The surface covered by this binder ran along a short, partly hydrophobic helix of the target, a phosphoesterase from Eubacteriales. It continued over the following loop and strand, with charged side chains around its rim. The binder was a helical minibinder of 92 residues.

Target sequence: MRLLVLSDSHGKSERLEEIIRKETDALHIFFLGDLVRDIENLVFLFPDRTFHIVAGNCDYFAAEKSIDTVKLAGKKILFTHGHNFRVKYGSAEYLESFARQNGCDIALYGHTHIPDIDIRGGIFLVNPGSVGHSRSGPETYAVIDITGDKIIPKTIKI

Starting binder sequence: SKAEKELKKLMKKFKKDPKKVTKKEFARFLRLGVLVAKKNEKMGKEVIAVLKAVVKKNPAQKKRLKRYLKNNKKYIYRQNAKFLFDMEKLVQ

The predicted pose of the binder on its target:
Amino acid sequence: MRLLVLSDSHGKSERLEEIIRKETDALHIFFLGDLVRDIENLVFLFPDRTFHIVAGNCDYFAAEKSIDTVKLAGKKILFTHGHNFRVKYGSAEYLESFARQNGCDIALYGHTHIPDIDIRGGIFLVNPGSVGHSRSGPETYAVIDITGDKIIPKTIKI
Amino acid sequence: SKAEKELKKLMKKFKKDPKKVTKKEFARFLRLGVLVAKKNEKMGKEVIAVLKAVVKKNPAQKKRLKRYLKNNKKYIYRQNAKFLFDMEKLVQ
Repeated sequence: MRLLVLSDSHGKSERLEEIIRKETDALHIFFLGDLVRDIENLVFLFPDRTFHIVAGNCDYFAAEKSIDTVKLAGKKILFTHGHNFRVKYGSAEYLESFARQNGCDIALYGHTHIPDIDIRGGIFLVNPGSVGHSRSGPETYAVIDITGDKIIPKTIKI
Repeated sequence: SKAEKELKKLMKKFKKDPKKVTKKEFARFLRLGVLVAKKNEKMGKEVIAVLKAVVKKNPAQKKRLKRYLKNNKKYIYRQNAKFLFDMEKLVQ
């Protein structure tokens, strides 16, 4: 099973569309906010994909939750923009603690505009970086392959 | 509003020729319909009437709507539960 993880598009809806078209094997698409309006048409344009969407700190009046979970391929996946967990000013310790408390195998977050892949206490912490505007080099997204019990995340440069 | 103006333009186009509705136009129409129906019940009913005509005369868009509802029901429900139920009736 392949997951596509996208975040912080900040108006670059066409770039989101290009990535989704390219990643033909990713039937589950996570969008971590900023801005949910950038993906709204794409939910309708790709009826064969399942979209898992949370609101970022710039997504005023969004109907989406700020934090959500889903179980896919036997893994519990927490996904959030990350602004509620202070990920911008430190390590992801608060997010890790919340994910562990909720029995999650994977925690997805954005907000920093900096890609990161870390494993803490058996929990995969994955930040796809920013599709719209990176703070640390090229714009990025992430792919996560789940094969049996193996979780294999990758950062992909746009 | 800008969303209502664009939606009215699409509804007029789709009423005139429901067989020539492209997948991008249909996707845009559905998105605007979900958003506008939340604040404008009368226009939401008009959107459902136009959508009914499109799916009756355009089997490809009926299939896309059915598939979309299968994979993203939770998303639409969060946006507008009544509009979701109205759309489901069209593909039963």

At the start, binder helix 2 lay across target F44 and L45, while helix 4 ran from target P47 and D48 past V43 to E64 and D68. All structures and binding outcomes here were computational estimates, and none was measured. Each variant was built on the best design so far, the incumbent, and compared with it.

The first variant combined K24L, L35I and R64K. Binder K24 had grazed target E17 and L45, binder L35 had no consistent partner, and binder R64 had rested on target P47 while hydrogen bonding to the L45 backbone. Computed binding fell sharply, and the starting design stayed. The model could not place the variant reliably. Lysine may have been a poor substitute for arginine at that backbone, but no single swap could be blamed.

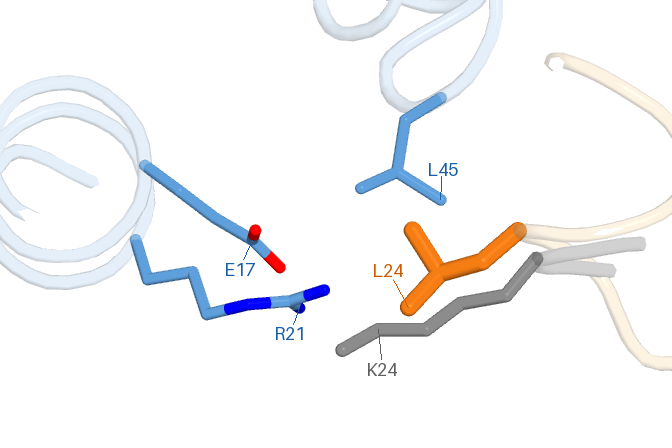
K24L near target E17, R21 and L45, with the variant laid onto the earlier pose (old side chain gray, new one orange, target residues blue). The close-ups each come from a single predicted structure, whose polar contacts are dashed; a bond that most other predictions lack is treated as absent in the text.

V47A changed a residue in binder helix 3 that had no lasting contact with the target. The variant was predicted to bind better and became the incumbent. Alanine had no lasting contact either, so the interface did not explain the gain. An effect on how the binder's own helices packed was one possibility.

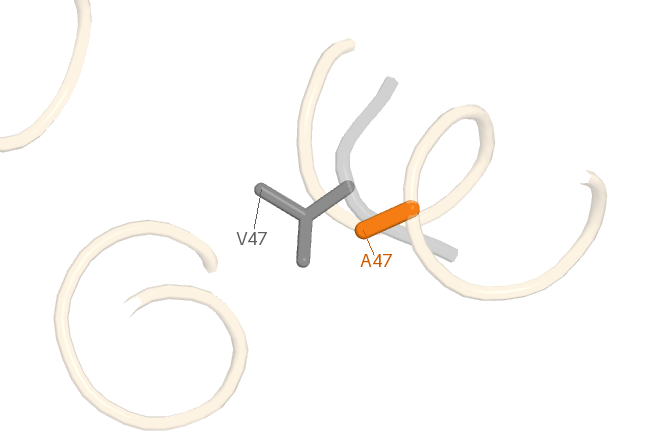
V47A in the binder, with no target residue close enough to be drawn.

Next came L30F in helix 2, where the binder's leucine had leaned against target F44. This variant was far less likely to bind, by the model, and was dropped. No dependable bound arrangement emerged. Two phenyl rings can pack well together, but a broad, rigid ring may not have fitted the space that leucine occupied.

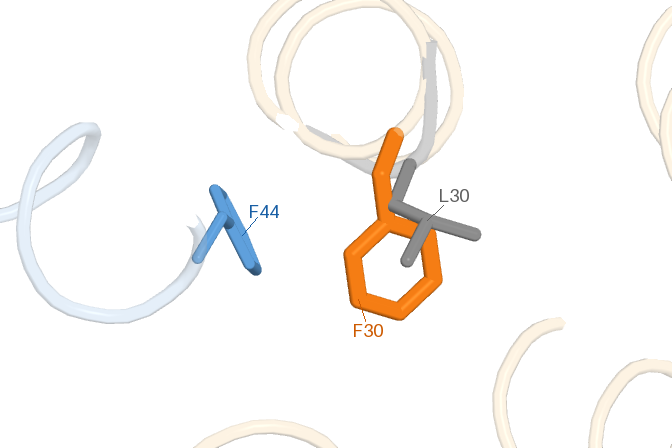
Binder swap L30F beside target F44.

A27R, Y68Q and N72L were made together. Binder A27 had sat against target F44 and L45, and binder Y68 had touched target F44 and P47, with a hydrogen bond to the F44 backbone. Binder N72 had touched target V43 and hydrogen bonded to the backbone of R49 and F51. The prediction was for much worse binding, so the incumbent held. The variant's position on the target was uncertain. Arginine could have crowded a tight spot, and a leucine side chain cannot make asparagine's hydrogen bonds, but these effects were not separated.

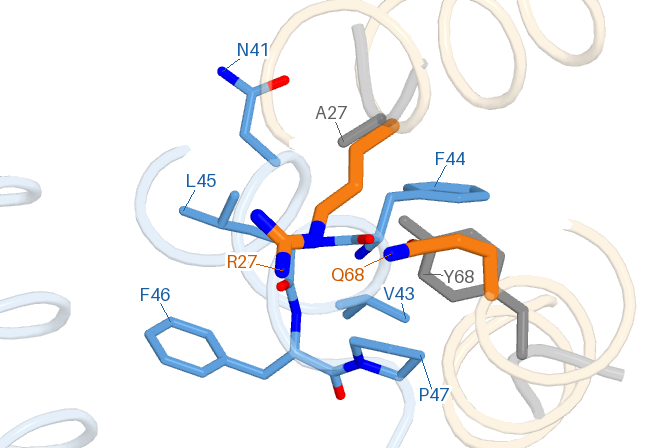
A27R and Y68Q, overlaid on the earlier pose, with target N41, V43, F44, L45 and P47.

L30H returned to the binder leucine that lay against target F44. Computed binding went down steeply, and leucine was retained. Histidine still touched F44, but binder Y75 lost its own contact with that ring. Taken with L30F, this suggested that position 30 accommodated rings poorly, and histidine's polarity may have added to the cost.

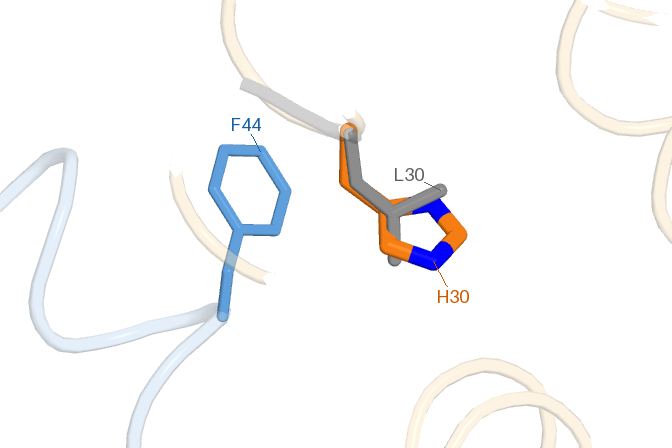
Binder swap L30H next to target F44.

A27V added two methyl groups to the binder alanine facing target F44 and L45. It was predicted to bind far worse and was not kept. The model found no convincing way to seat it. Valine branches close to the backbone and favors helices less than alanine does, so it may have held helix 2 off the target or unsettled it.

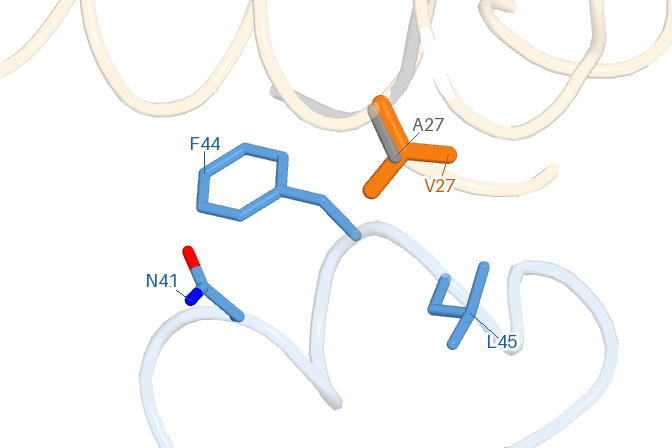
A27V, superimposed on the earlier pose, with target N41, F44 and L45.

In R28T, the binder arginine being replaced had hydrogen bonded to target N41. Computed binding was essentially unchanged, and the incumbent stayed. Threonine only brushed N41. The salt bridge from binder R31 to target E40 also disappeared, as did the hydrogen bond from binder R64 to the target L45 backbone, which suggested that these polar links were dispensable here.

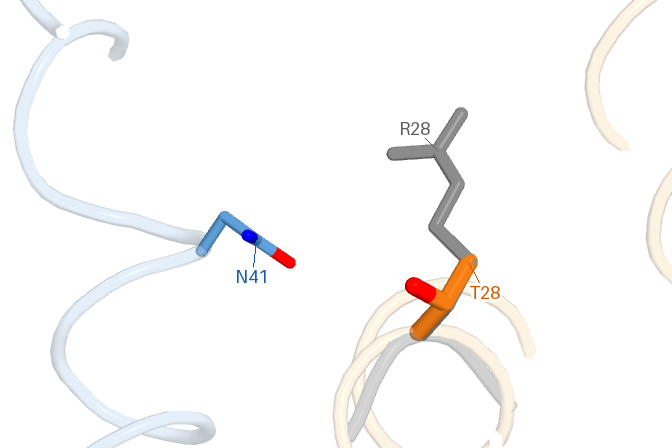
Binder swap R28T near target N41.

Another variant brought together L30M, R31H and Q79K. Binder L30 had touched target F44. Binder R31 had lain against target E40, N41 and F44, with a salt bridge to E40 and a hydrogen bond to N41, while binder Q79 had hydrogen bonded to target E64. By the model, this variant was more likely to bind, and all three swaps joined V47A in the incumbent.

Binder M30 kept the contact with target F44, and H31 covered the same target residues as arginine had, without its polar bonds. Binder K79 rested on target E40 and formed salt bridges with E40 and E64. The hydrogen bonds from binder R28 and R64 were lost. Lysine plausibly took over the pairing with E40 while flexible methionine adapted to F44, although the gain could be credited only to the set.

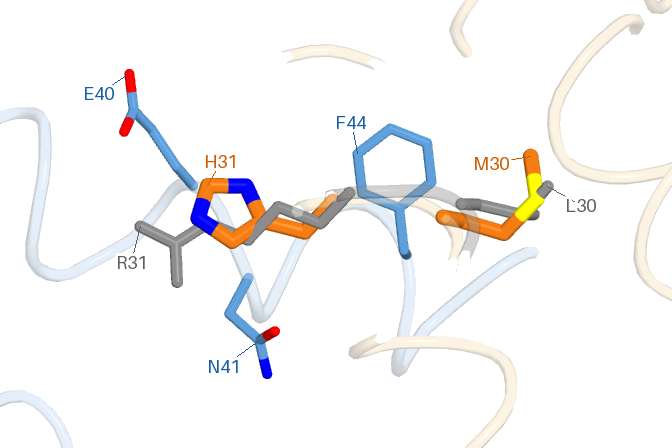
R31H and L30M with target E40, N41 and F44.

A27V, M30K and Y68W then changed three binder residues that all touched target F44. A27 had also met target L45, and Y68 had met target P47 and hydrogen bonded to the F44 backbone. Computed binding dropped a long way, leaving the incumbent in place. No trustworthy complex was predicted. A27V had already been damaging alone and might have sufficed, so the costs of a charge at 30 and a larger ring at 68 remained unknown.

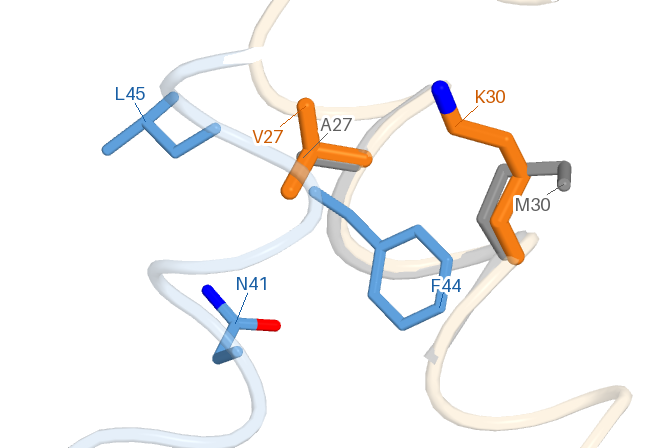
A27V and M30K, placed on the earlier pose, with target N41, F44 and L45.

Y68H altered only the binder tyrosine, which had lain on target F44 and P47 and bonded to the F44 backbone. The model rated this variant much less likely to bind, and it was discarded. Histidine touched target V43, F44 and P47 and hydrogen bonded to the V43 backbone. Nearby, binder R67 lost its salt bridge to target D48, and binder N71 lost its backbone hydrogen bond to target T50. A small polar ring may have suited this hydrophobic patch poorly and shifted helix 4.

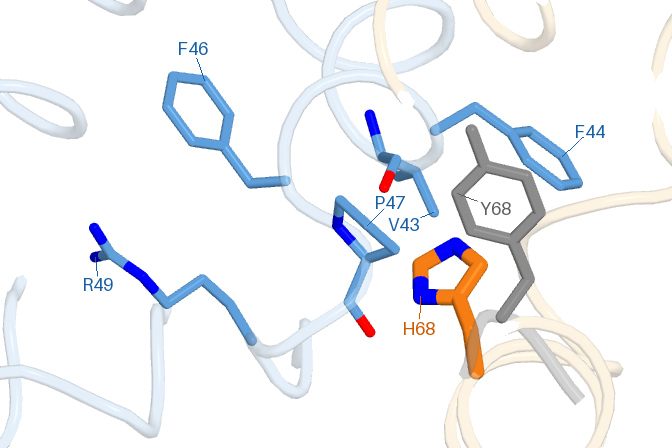
Y68H among target V43, F44, F46, P47 and R49.

With A27Y, a large aromatic side chain replaced the binder alanine tucked against target F44 and L45. Binding was predicted to be far worse, so alanine stayed. The variant had no well-defined placement on the target. As with valine, the likeliest reading was that the two helices approached too closely here to admit extra bulk.

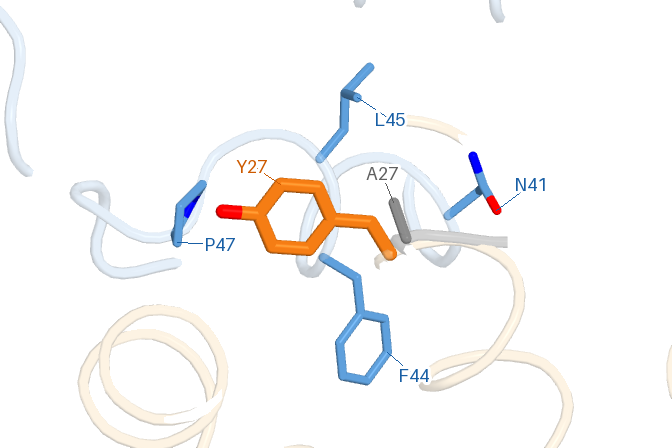
A27Y, laid over the earlier pose, with target N41, F44, L45 and P47.

R28Y replaced a binder arginine that by then only skimmed target N41. Computed binding went down heavily, and the swap was not carried forward. Tyrosine likewise skimmed N41, while on helix 4 binder K74 lost its salt bridge to target D68. Since threonine had been tolerated earlier, losing arginine seemed an unlikely cause, and the local contacts did not explain so large a drop.

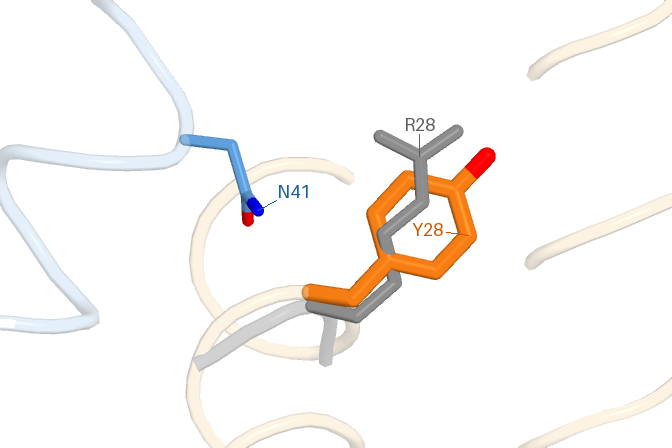
Binder swap R28Y beside target N41.

K24Y changed a binder lysine that made only glancing contact with target L45. This variant was predicted to bind worse, and the incumbent held. Tyrosine settled against L45 and hydrogen bonded to target R21, and binder V34 and Y68 gained contacts with target F44 and V43, respectively. However, binder I76 came off target F44, and binder K79 no longer packed against target E40. Accommodating the ring may have shifted the binder at a net cost.

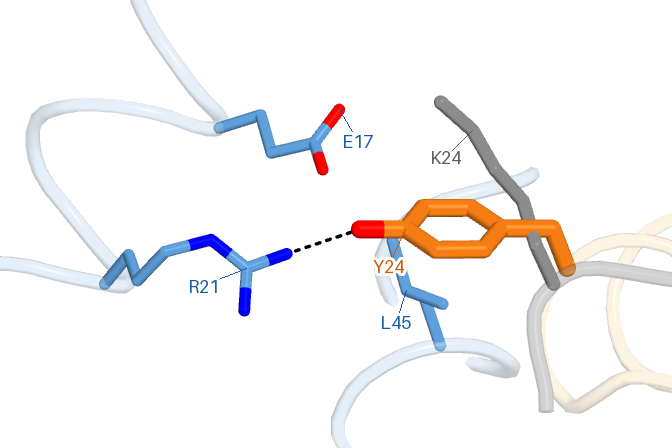
K24Y with target E17, R21 and L45.

K24R replaced the same binder lysine at the fringe of target L45. Computed binding went up, making this variant the incumbent. Arginine lay against L45 and formed a salt bridge with target E17, although it also came near the positive charge of target R21. Its long reach probably supplied both packing and a charge pairing, a combination that neither lysine nor tyrosine had achieved.

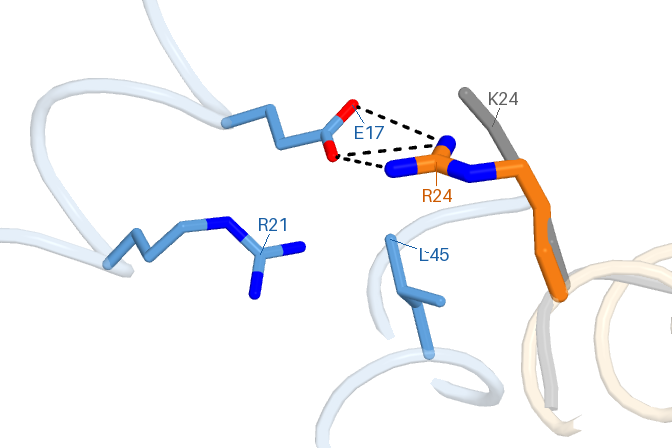
K24R with target E17, R21 and L45.

Y68L exchanged the binder tyrosine that had covered target F44 and P47 and hydrogen bonded to the F44 backbone. The variant was more likely to bind, by the model, and took over as incumbent. Leucine nestled against target V43 and F44 with no hydrogen bond. Binder H31 gained a hydrogen bond to target N41 and binder V34 met target F44, while binder K79 lost its packing on target E40 but kept the salt bridge. Set beside Y68H, this suggested that a compact nonpolar fit mattered more here than bonding to the backbone.

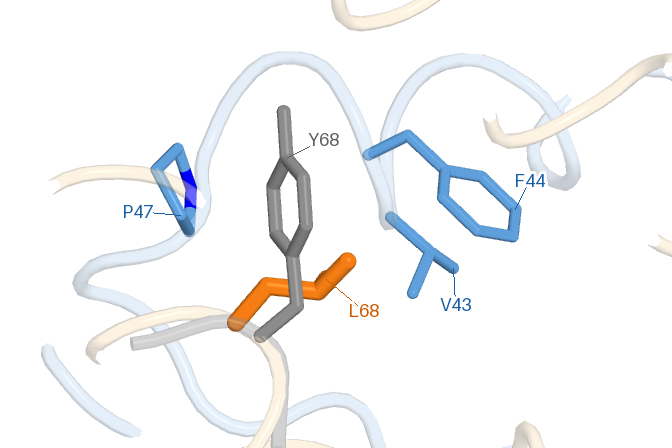
Y68L next to target V43, F44 and P47.

R78M removed the charge from a binder residue that had rested on target A63, close to the like charge of target K65. Computed binding stayed about level, and arginine was retained. Methionine touched target A63 and E64, and binder R64 regained its hydrogen bond to the target L45 backbone. Binder Y75 gained packing and a hydrogen bond with target E64 but left target F44. Any relief from charge repulsion may have been offset by that loss.

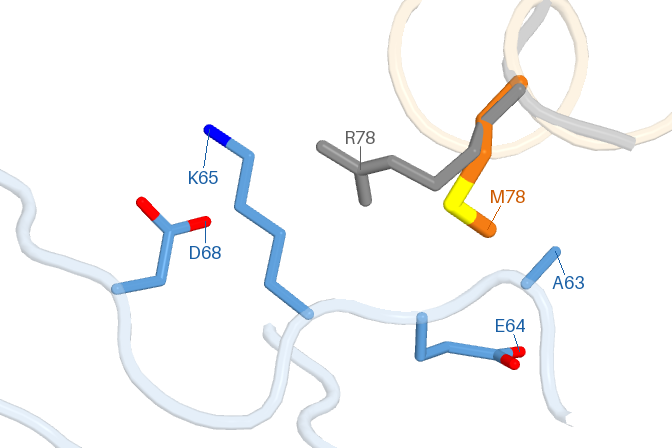
R78M among target A63, E64, K65 and D68.

The best design overall carried K24R, L30M, R31H, V47A, Y68L and Q79K. It was predicted to bind far better than the starting design, and its interface was modelled with confidence.

Final binder sequence: SKAEKELKKLMKKFKKDPKKVTKREFARFMHLGVLVAKKNEKMGKEAIAVLKAVVKKNPAQKKRLKRLLKNNKKYIYRKNAKFLFDMEKLVQ

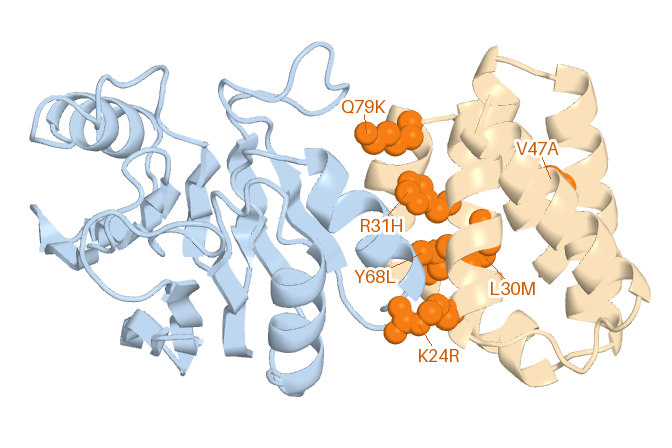
The whole final complex, with the target pale blue, the binder pale orange and side chains that differ from the start as orange spheres.

Overall, the predictions favored a close, largely nonpolar fit around target V43, F44 and L45, supplied by binder A27, M30, V34, L68, Y75 and I76. They preferred a very small side chain at 27, leucine or methionine at 30, and leucine over tyrosine or histidine at 68. Around this core, the favored design paired positive binder residues with the target's acids: R24 with E17, R67 with D48, and K79 with E40 and E64. Binder H31 hydrogen bonded to target N41, and binder N71 and N72 to the target backbone, though of these polar positions only 24 was tested alone. Alanine at binder 47 helped for reasons the contacts did not reveal. The predictions argued against added bulk at 27, rings at 30, histidine at 68 and tyrosine at 24 or 28, even where a swap brought a new hydrogen bond.